Side-chain swaps in a minibinder against a DUF488 domain-containing protein

The target is a DUF488 domain-containing protein from Alphaproteobacteria.

Target sequence: MILTSSWFTPLPADHLHIGISRGVPRGMKAGYKRYLKLNPGPWFNSCRTPKEYFDRYYGEILKPLDSARTVEEILQLADGKIPVLVCFESIKPESGWCDRALVSTWLHDELGMEVCEFGHEHLGHGWQHPKLDPALRKPLAP

Starting binder sequence: SIIRRLLRKLRYFMRKYPFVKRIYKFIKKRAKRKKNKKERRRVLKNELKELLKMGKHYDRRQKRKRRKRR

Co-folded model of the target and the binder:
């Protein structure tokens, strides 16, 4: 229903890049959309640990949002395509963690959604999402 | 058919939670973008299964919230 990826991952024609990062790659071709309500705050470069960032993002960005409304708005924005929430980090472990994984944890806990990384669905979703910092991963609750 | 069975189960959640019905409308729109009937049925089947999981999860979560407030 909704997937995650990086800005730099090519997508099939029935998928749509939906940016949730504060910026867009230089020279990015037209045909993407942005969902600004999921952008991190101005603190995004100043957190010292993944846990600190997680707490800020959850408390300041996710908690004020209505999860069902957020999904509806993303689906509306995608206009019949599969929405793919993107930030800059690649799937490679050395690229680090990414906001898209925090959104995946939130949608799983709130709505039971399985928001996987595009092309890597076997790696998991929610609290097992491959772009969630390893120290934050935990078993999915039923 | 499996799609009919999924829709029958979804009826309860669509009536109880309007957002479930609104998401169903987006699923139909996504399926209509497929030119191939086989692909349309595959999209409907997969997306309706996920929507049913969401409806059940959301309903359980709402029931837990009501119990905690008592």
């Amino acid at each position: 229903m909704i997937l995650t990826s990086s800005w730099f991952t090519p997508l099939p024609a029935d998928h749509l890049h939906i940016g949730i990062s504060r910026g867009v790659p230089r020279g990015m071709k037209a045909g993407y959309k942005r969902y600004l309500k999921l952008n991190p705050g101005p603190w995004f470069n100043s957190c010292r640990t993944p846990k600190e960032y997680f707490d800020r993002y959850y408390g300041e960005i996710l908690k004020p949002l209505d999860s069902a409304r957020t999904v509806e708005e993303i689906l509306q924005l995608a206009d019949g395509k599969i929405p793919v929430l993107v930030c800059f980090e690649s799937i490679k472990p050395e690229s680090g963690w990414c906001d898209r994984a925090l959104v995946s944890t939130w949608l799983h806990d709130e709505l039971g959604m399985e928001v996987c990384e595009f092309g890597h669905e076997h790696l998991g979703h929610g609290w097992q999402h491959p772009k969630l910092d390893p120290a934050l991963r935990k078993p999915l609750a039923p | 058919s499996i799609i009919r069975r999924l829709l029958r189960k979804l009826r309860y959640f669509m009536r109880k939670y309007p957002f479930v019905k609104r998401i169903y409308k987006f699923i139909k729109k996504r399926a209509k973008r497929k030119k191939n009937k086989k692909e349309r049925r595959r999209v409907l089947k997969n997306e309706l299964k996920e929507l049913l999981k969401m409806g059940k999860h959301y309903d359980r979560r709402q029931k837990r919230k009501r119990r905690k407030r008592r």

All structures and binding changes described here are computed predictions rather than measurements.

The first step changes binder phenylalanine 26 to glycine, arginine 33 to asparagine and lysine 34 to glutamate. These swaps greatly weaken predicted affinity, leaving no reliable bound structure. In the starting design, Phe26 rests on target Leu75 and Gln76, Arg33 lies against target Gly80 and Lys81, and Lys34 forms a salt bridge with target Asp14. Glycine removes a hydrophobic side chain and favors helices poorly, while glutamate would face a like charge. Either could contribute.

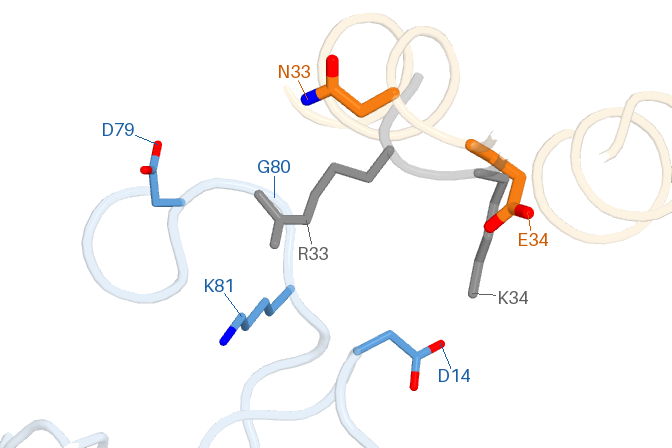
Arginine 33 to asparagine and lysine 34 to glutamate, overlaid on the earlier pose near target Asp14, Asp79, Gly80 and Lys81, with old side chains gray, new ones orange and target residues blue. Throughout, dashed lines are the polar contacts of just the one model drawn; the text follows the consensus of the predictions, so the two can differ.

The next step swaps binder phenylalanine 19 to asparagine, arginine 22 to lysine and lysine 53 to arginine. One would expect this variant to bind far more weakly than the starting design, and its position on the target becomes uncertain. Binder Arg22 and Lys53 pair with target Glu72 and Glu114, respectively, and both swaps preserve the charge. The likelier cause, though not isolated, is the small polar asparagine replacing a ring that covers target Ala68 and Leu111.

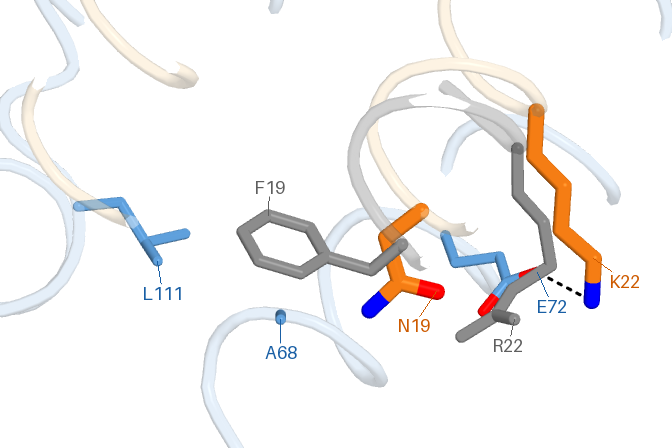
Phenylalanine 19 to asparagine and arginine 22 to lysine, with target Ala68, Glu72 and Leu111.

The binder is next altered by swapping arginine 30 to lysine, glutamate 50 to serine and lysine 53 to glutamate. Its predicted grip loosens. Lys30 still touches target Gly80 and Ile82 but lacks the arginine's hydrogen bonds to the backbone of target Met1 and Lys81. Ser50 hardly reaches Met1, and Glu53 gives up the salt bridge to target Glu114. Binder Glu47 picks up a backbone hydrogen bond to Met1, which apparently does not offset these losses.

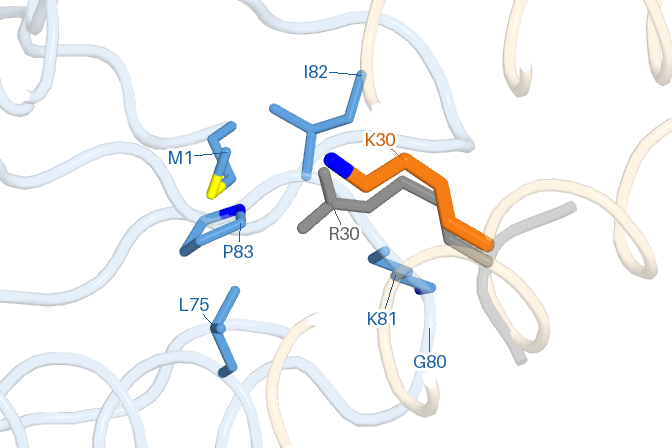
Arginine 30 to lysine, with target Met1, Gly80, Lys81 and Ile82.

A variant swapping binder isoleucine 23 to methionine, lysine 29 to arginine and arginine 30 to lysine is predicted to be affinity-lowering. Met23 keeps the contacts with target Met1 and Leu75 and adds Val71. However, Arg29 does not retain the salt bridge to target Asp79, and Lys30 again lacks the backbone hydrogen bonds. The lost polar contacts may outweigh the added packing.

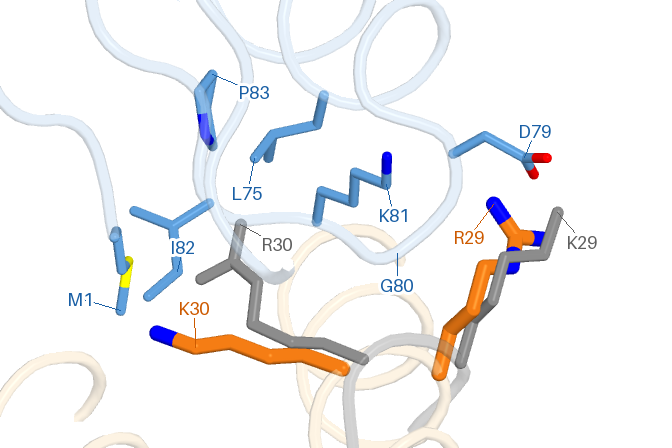
Arginine 30 to lysine and lysine 29 to arginine, with target Met1, Asp79, Gly80 and Ile82.

Taken alone, swapping binder arginine 30 to glutamine may well leave binding about as tight as in the starting design, according to the prediction. Gln30 loses target Met1 and Ile82 but still touches Gly80 and hydrogen bonds to the Lys81 backbone. This suggests that a positive charge is dispensable here if the side chain can still bond to the target's loop. The swap is not kept.

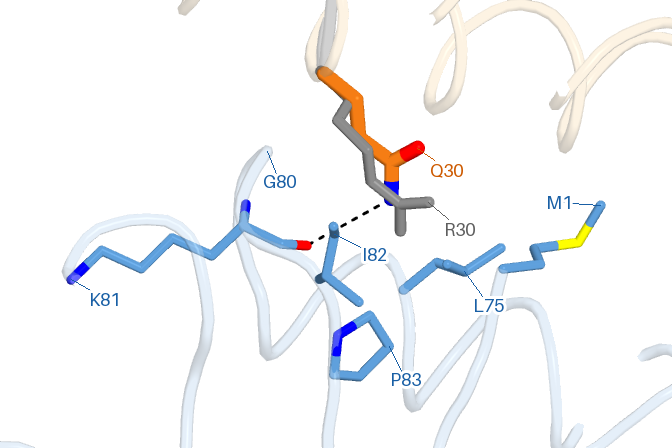
Arginine 30 to glutamine, with target Met1, Gly80, Lys81 and Ile82.

With binder isoleucine 23 changed to arginine, predicted affinity is sharply diminished, and no dependable complex emerges. Ile23, in the second helix, sits against target Met1 and Leu75. Burying a long, charged side chain among these nonpolar groups is probably costly.

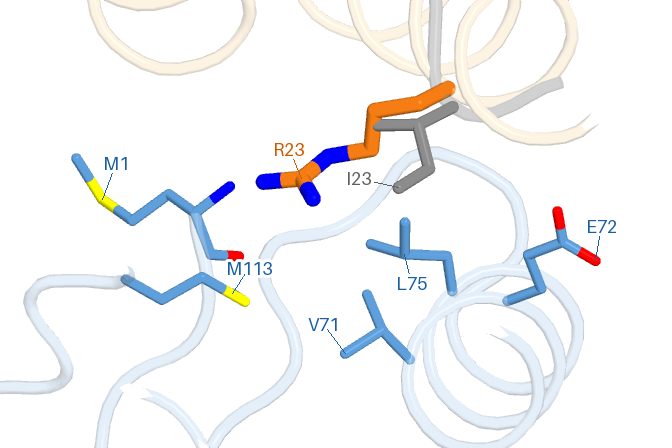
Isoleucine 23 to arginine, with target Met1, Val71, Glu72 and Leu75.

Swapping binder phenylalanine 19 to tyrosine weakens predicted affinity for the target. Both rings lie against target Ala68 and Leu111, so the contacts do not explain the drop. The added hydroxyl may be poorly accommodated on this nonpolar surface.

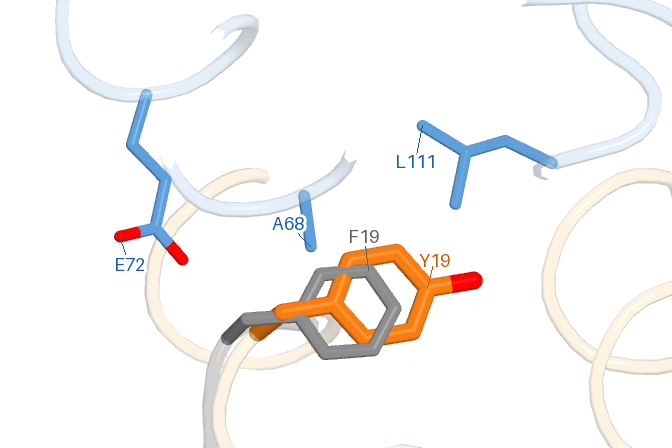
Phenylalanine 19 to tyrosine, with target Ala68, Glu72 and Leu111.

The following step changes binder arginine 22 to tryptophan, phenylalanine 26 to leucine and histidine 57 to alanine. One would expect much weaker binding, and the model cannot place the variant reliably. Tryptophan cannot reproduce the salt bridge to target Glu72. Alanine cannot replace His57, which hydrogen bonds to the backbone of target Asp109 and rests on Leu111 and Gly112. Leucine keeps position 26 hydrophobic, but this step cannot separate the three effects.

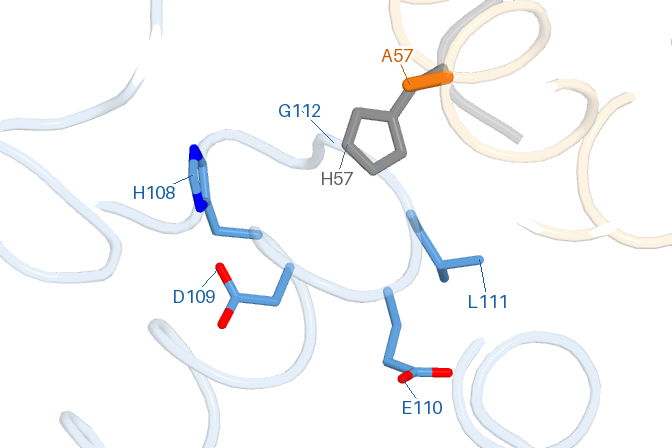
Histidine 57 to alanine, with target Asp109, Leu111 and Gly112.

The binder's third helix is then altered by swapping lysine 53 to glutamine, methionine 54 to valine and arginine 61 to lysine. Its predicted grip tightens. Gln53 trades the salt bridge with target Glu114 for hydrogen bonds to that residue and the Gly112 backbone. Val54 touches only target Leu111, whereas methionine also reached Met1 and Met113, and Lys61 keeps the salt bridge to target Glu110. Binder Glu47 and Glu50 gain hydrogen bonds to the backbone of target Met1 and Glu114, respectively. Shorter side chains may let the helix settle into this network, though no single swap can be credited. All three are carried forward in what is now the best design so far.

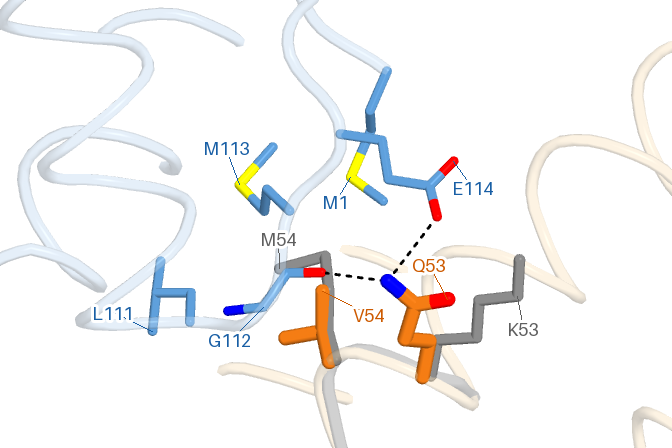
Methionine 54 to valine and lysine 53 to glutamine, with target Met1, Leu111, Gly112, Met113 and Glu114.

A variant changing binder phenylalanine 19, arginine 30 and histidine 57 each to leucine is predicted to be strongly affinity-lowering, with no trustworthy bound arrangement. In the best design so far, Phe19 touches target Ala68 and Glu72, Arg30 bonds to the backbone of target Met1 and Lys81, and His57 bonds to that of target Asp109. A leucine side chain offers neither a ring nor hydrogen bonds, so any of the three could matter.

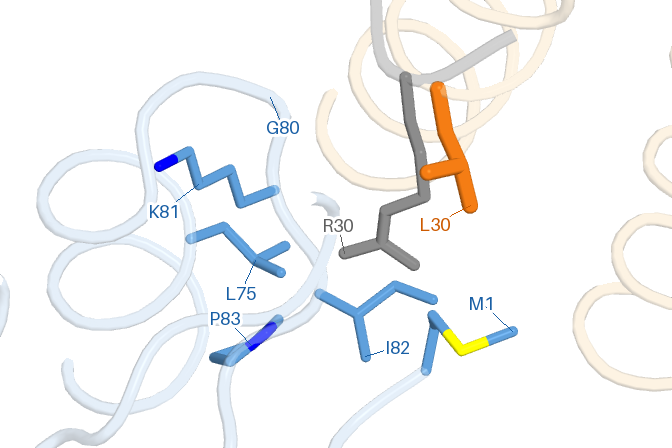
Arginine 30 to leucine, with target Met1, Lys81 and Ile82.

Taken together, binder swaps of phenylalanine 19 to leucine, isoleucine 23 to valine and leucine 51 to isoleucine may well leave binding far weaker, and the prediction settles on no clear pose. Before the swaps, Ile23 and Leu51 both touch target Met1, and Ile23 also meets Leu75. All three replacements are nonpolar, which suggests that size and shape matter as well as hydrophobicity.

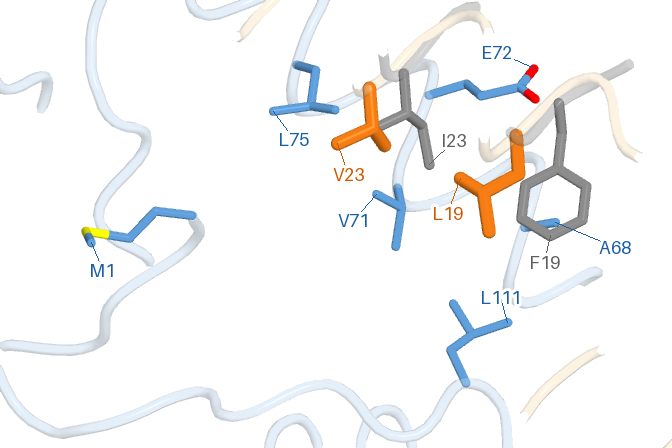
Phenylalanine 19 to leucine and isoleucine 23 to valine, with target Met1, Ala68, Glu72 and Leu75.

With binder glutamate 47 changed to aspartate, predicted affinity is roughly retained. The shorter side chain loses its backbone hydrogen bond to target Met1 and only grazes that residue, while binder Ile27 replaces Ile23 against it. The Glu47 bond thus seems to contribute little. The swap is not adopted.

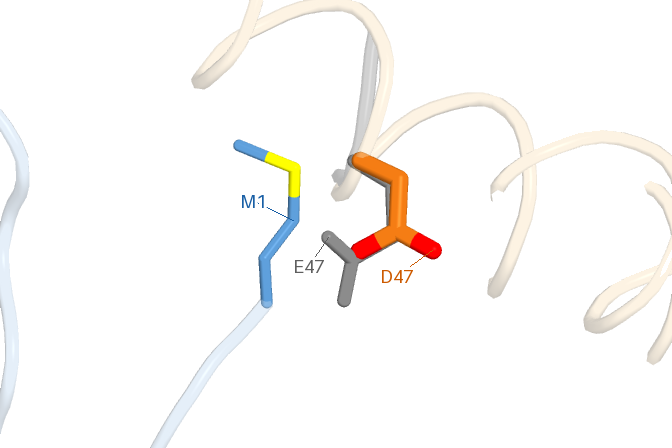
Glutamate 47 to aspartate, with target Met1.

Swapping binder phenylalanine 26 to leucine, this time by itself, improves predicted affinity. Leu26 keeps the contacts with target Leu75 and Gln76 and adds Glu72, although binder Ile23 loses target Met1 and binder Lys29 loses target Gly80. The smaller, branched side chain may fit this target helix better than the ring. The earlier loss involving leucine 26 therefore more likely arose from the swaps at positions 22 and 57, although the background differed. This variant becomes the best design so far.

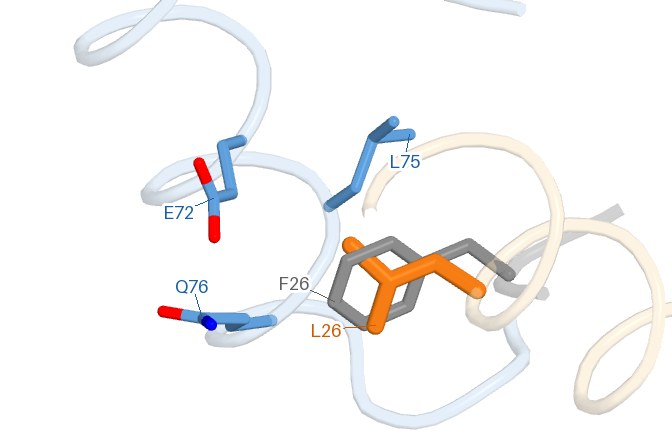
Phenylalanine 26 to leucine, with target Glu72, Leu75 and Gln76.

One would expect a variant with binder glutamate 50 changed to asparagine to bind far more weakly than the best design so far. Glu50 rests on target Met1 and hydrogen bonds to the backbone of both Met1 and Glu114, whereas Asn50 makes no lasting contact. Binder Arg30 also loses its bond to Met1, and binder Leu26 loses target Glu72. Like serine earlier, asparagine is shorter and uncharged, and probably cannot bridge the two target segments.

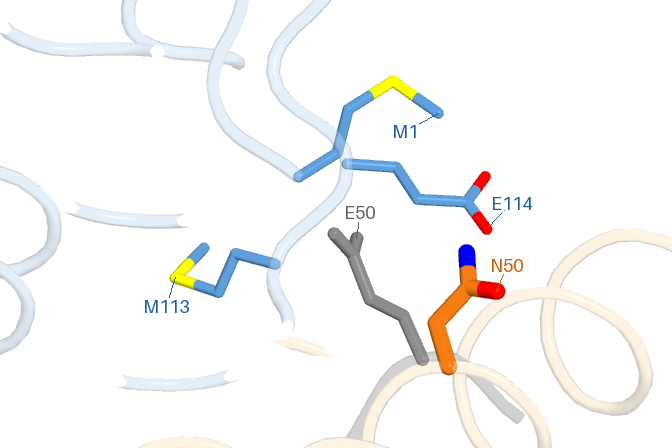
Glutamate 50 to asparagine, with target Met1, Met113 and Glu114.

The binder is next altered by swapping lysine 38 to arginine, lysine 49 to arginine and glutamate 50 to asparagine. Its predicted grip loosens greatly. Positions 38 and 49 have no persistent contact with the target before or after, and the lost contacts match those of the preceding step. Asn50 is therefore probably responsible, and the arginines do not compensate.

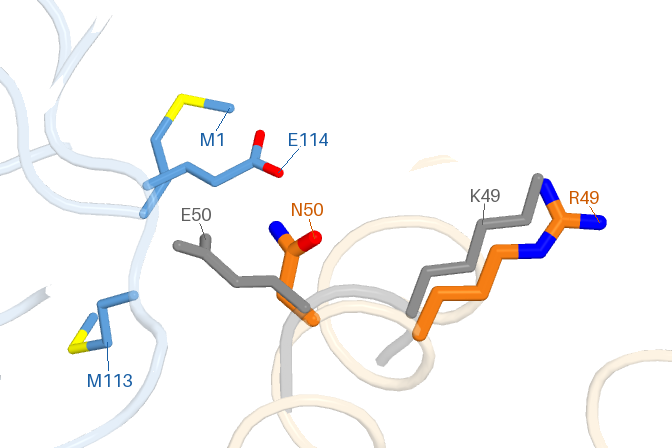
Glutamate 50 to asparagine and lysine 49 to arginine, with target Met1, Met113 and Glu114.

Swapping binder proline 18 to glycine is predicted to be roughly affinity-preserving. Neither residue holds a contact with the target from this position in the second helix. Binder Leu26 loses its contact with target Glu72 at little apparent cost, so that contact alone may not explain the leucine's benefit. The swap is not kept.

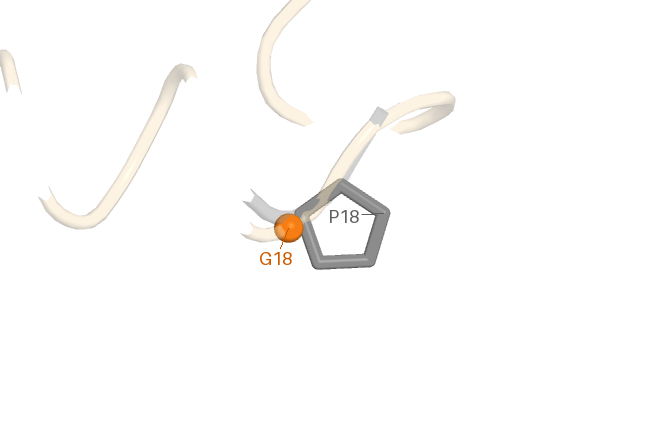
Proline 18 to glycine, with no target residue near enough to be drawn.

The best design overall carries four swaps: phenylalanine 26 to leucine, lysine 53 to glutamine, methionine 54 to valine and arginine 61 to lysine. It is predicted to bind far better than the starting design, and its interface is modelled with confidence.

Final binder sequence: SIIRRLLRKLRYFMRKYPFVKRIYKLIKKRAKRKKNKKERRRVLKNELKELLQVGKHYDRKQKRKRRKRR

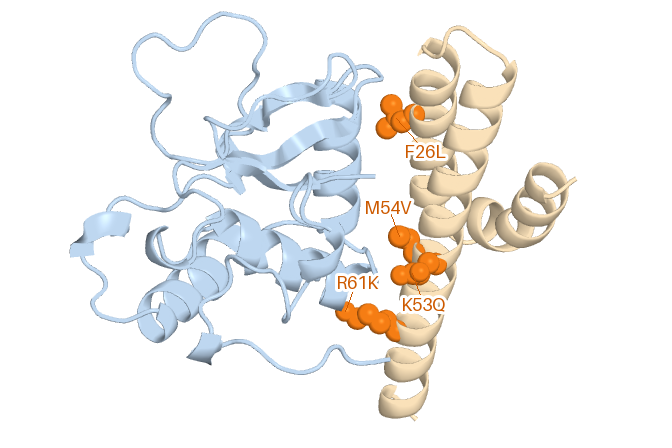
The final complex, with the target pale blue, the binder pale orange and the side chains that differ from the start as orange spheres.

For this target, the predictions favor well-fitted nonpolar side chains on the binder's second helix: Phe19 against target Ala68, and Ile23 and Leu26 against target Leu75. On the third helix they favor Glu50, which links the backbone of target Met1 and Glu114, and the combination of Gln53, Val54 and Lys61 along target Glu110 to Glu114. Binder position 30 appears to need a hydrogen-bonding side chain, either arginine or glutamine. Binder His57 and the salt bridges from binder Arg22, Lys29 and Lys34 to target Glu72, Asp79 and Asp14 seem worth keeping, although none is tested alone. Binder positions 18 and 47 tolerate the swaps tried. The predictions most clearly disfavor arginine at binder position 23, tyrosine at 19 and a shorter, neutral side chain at 50.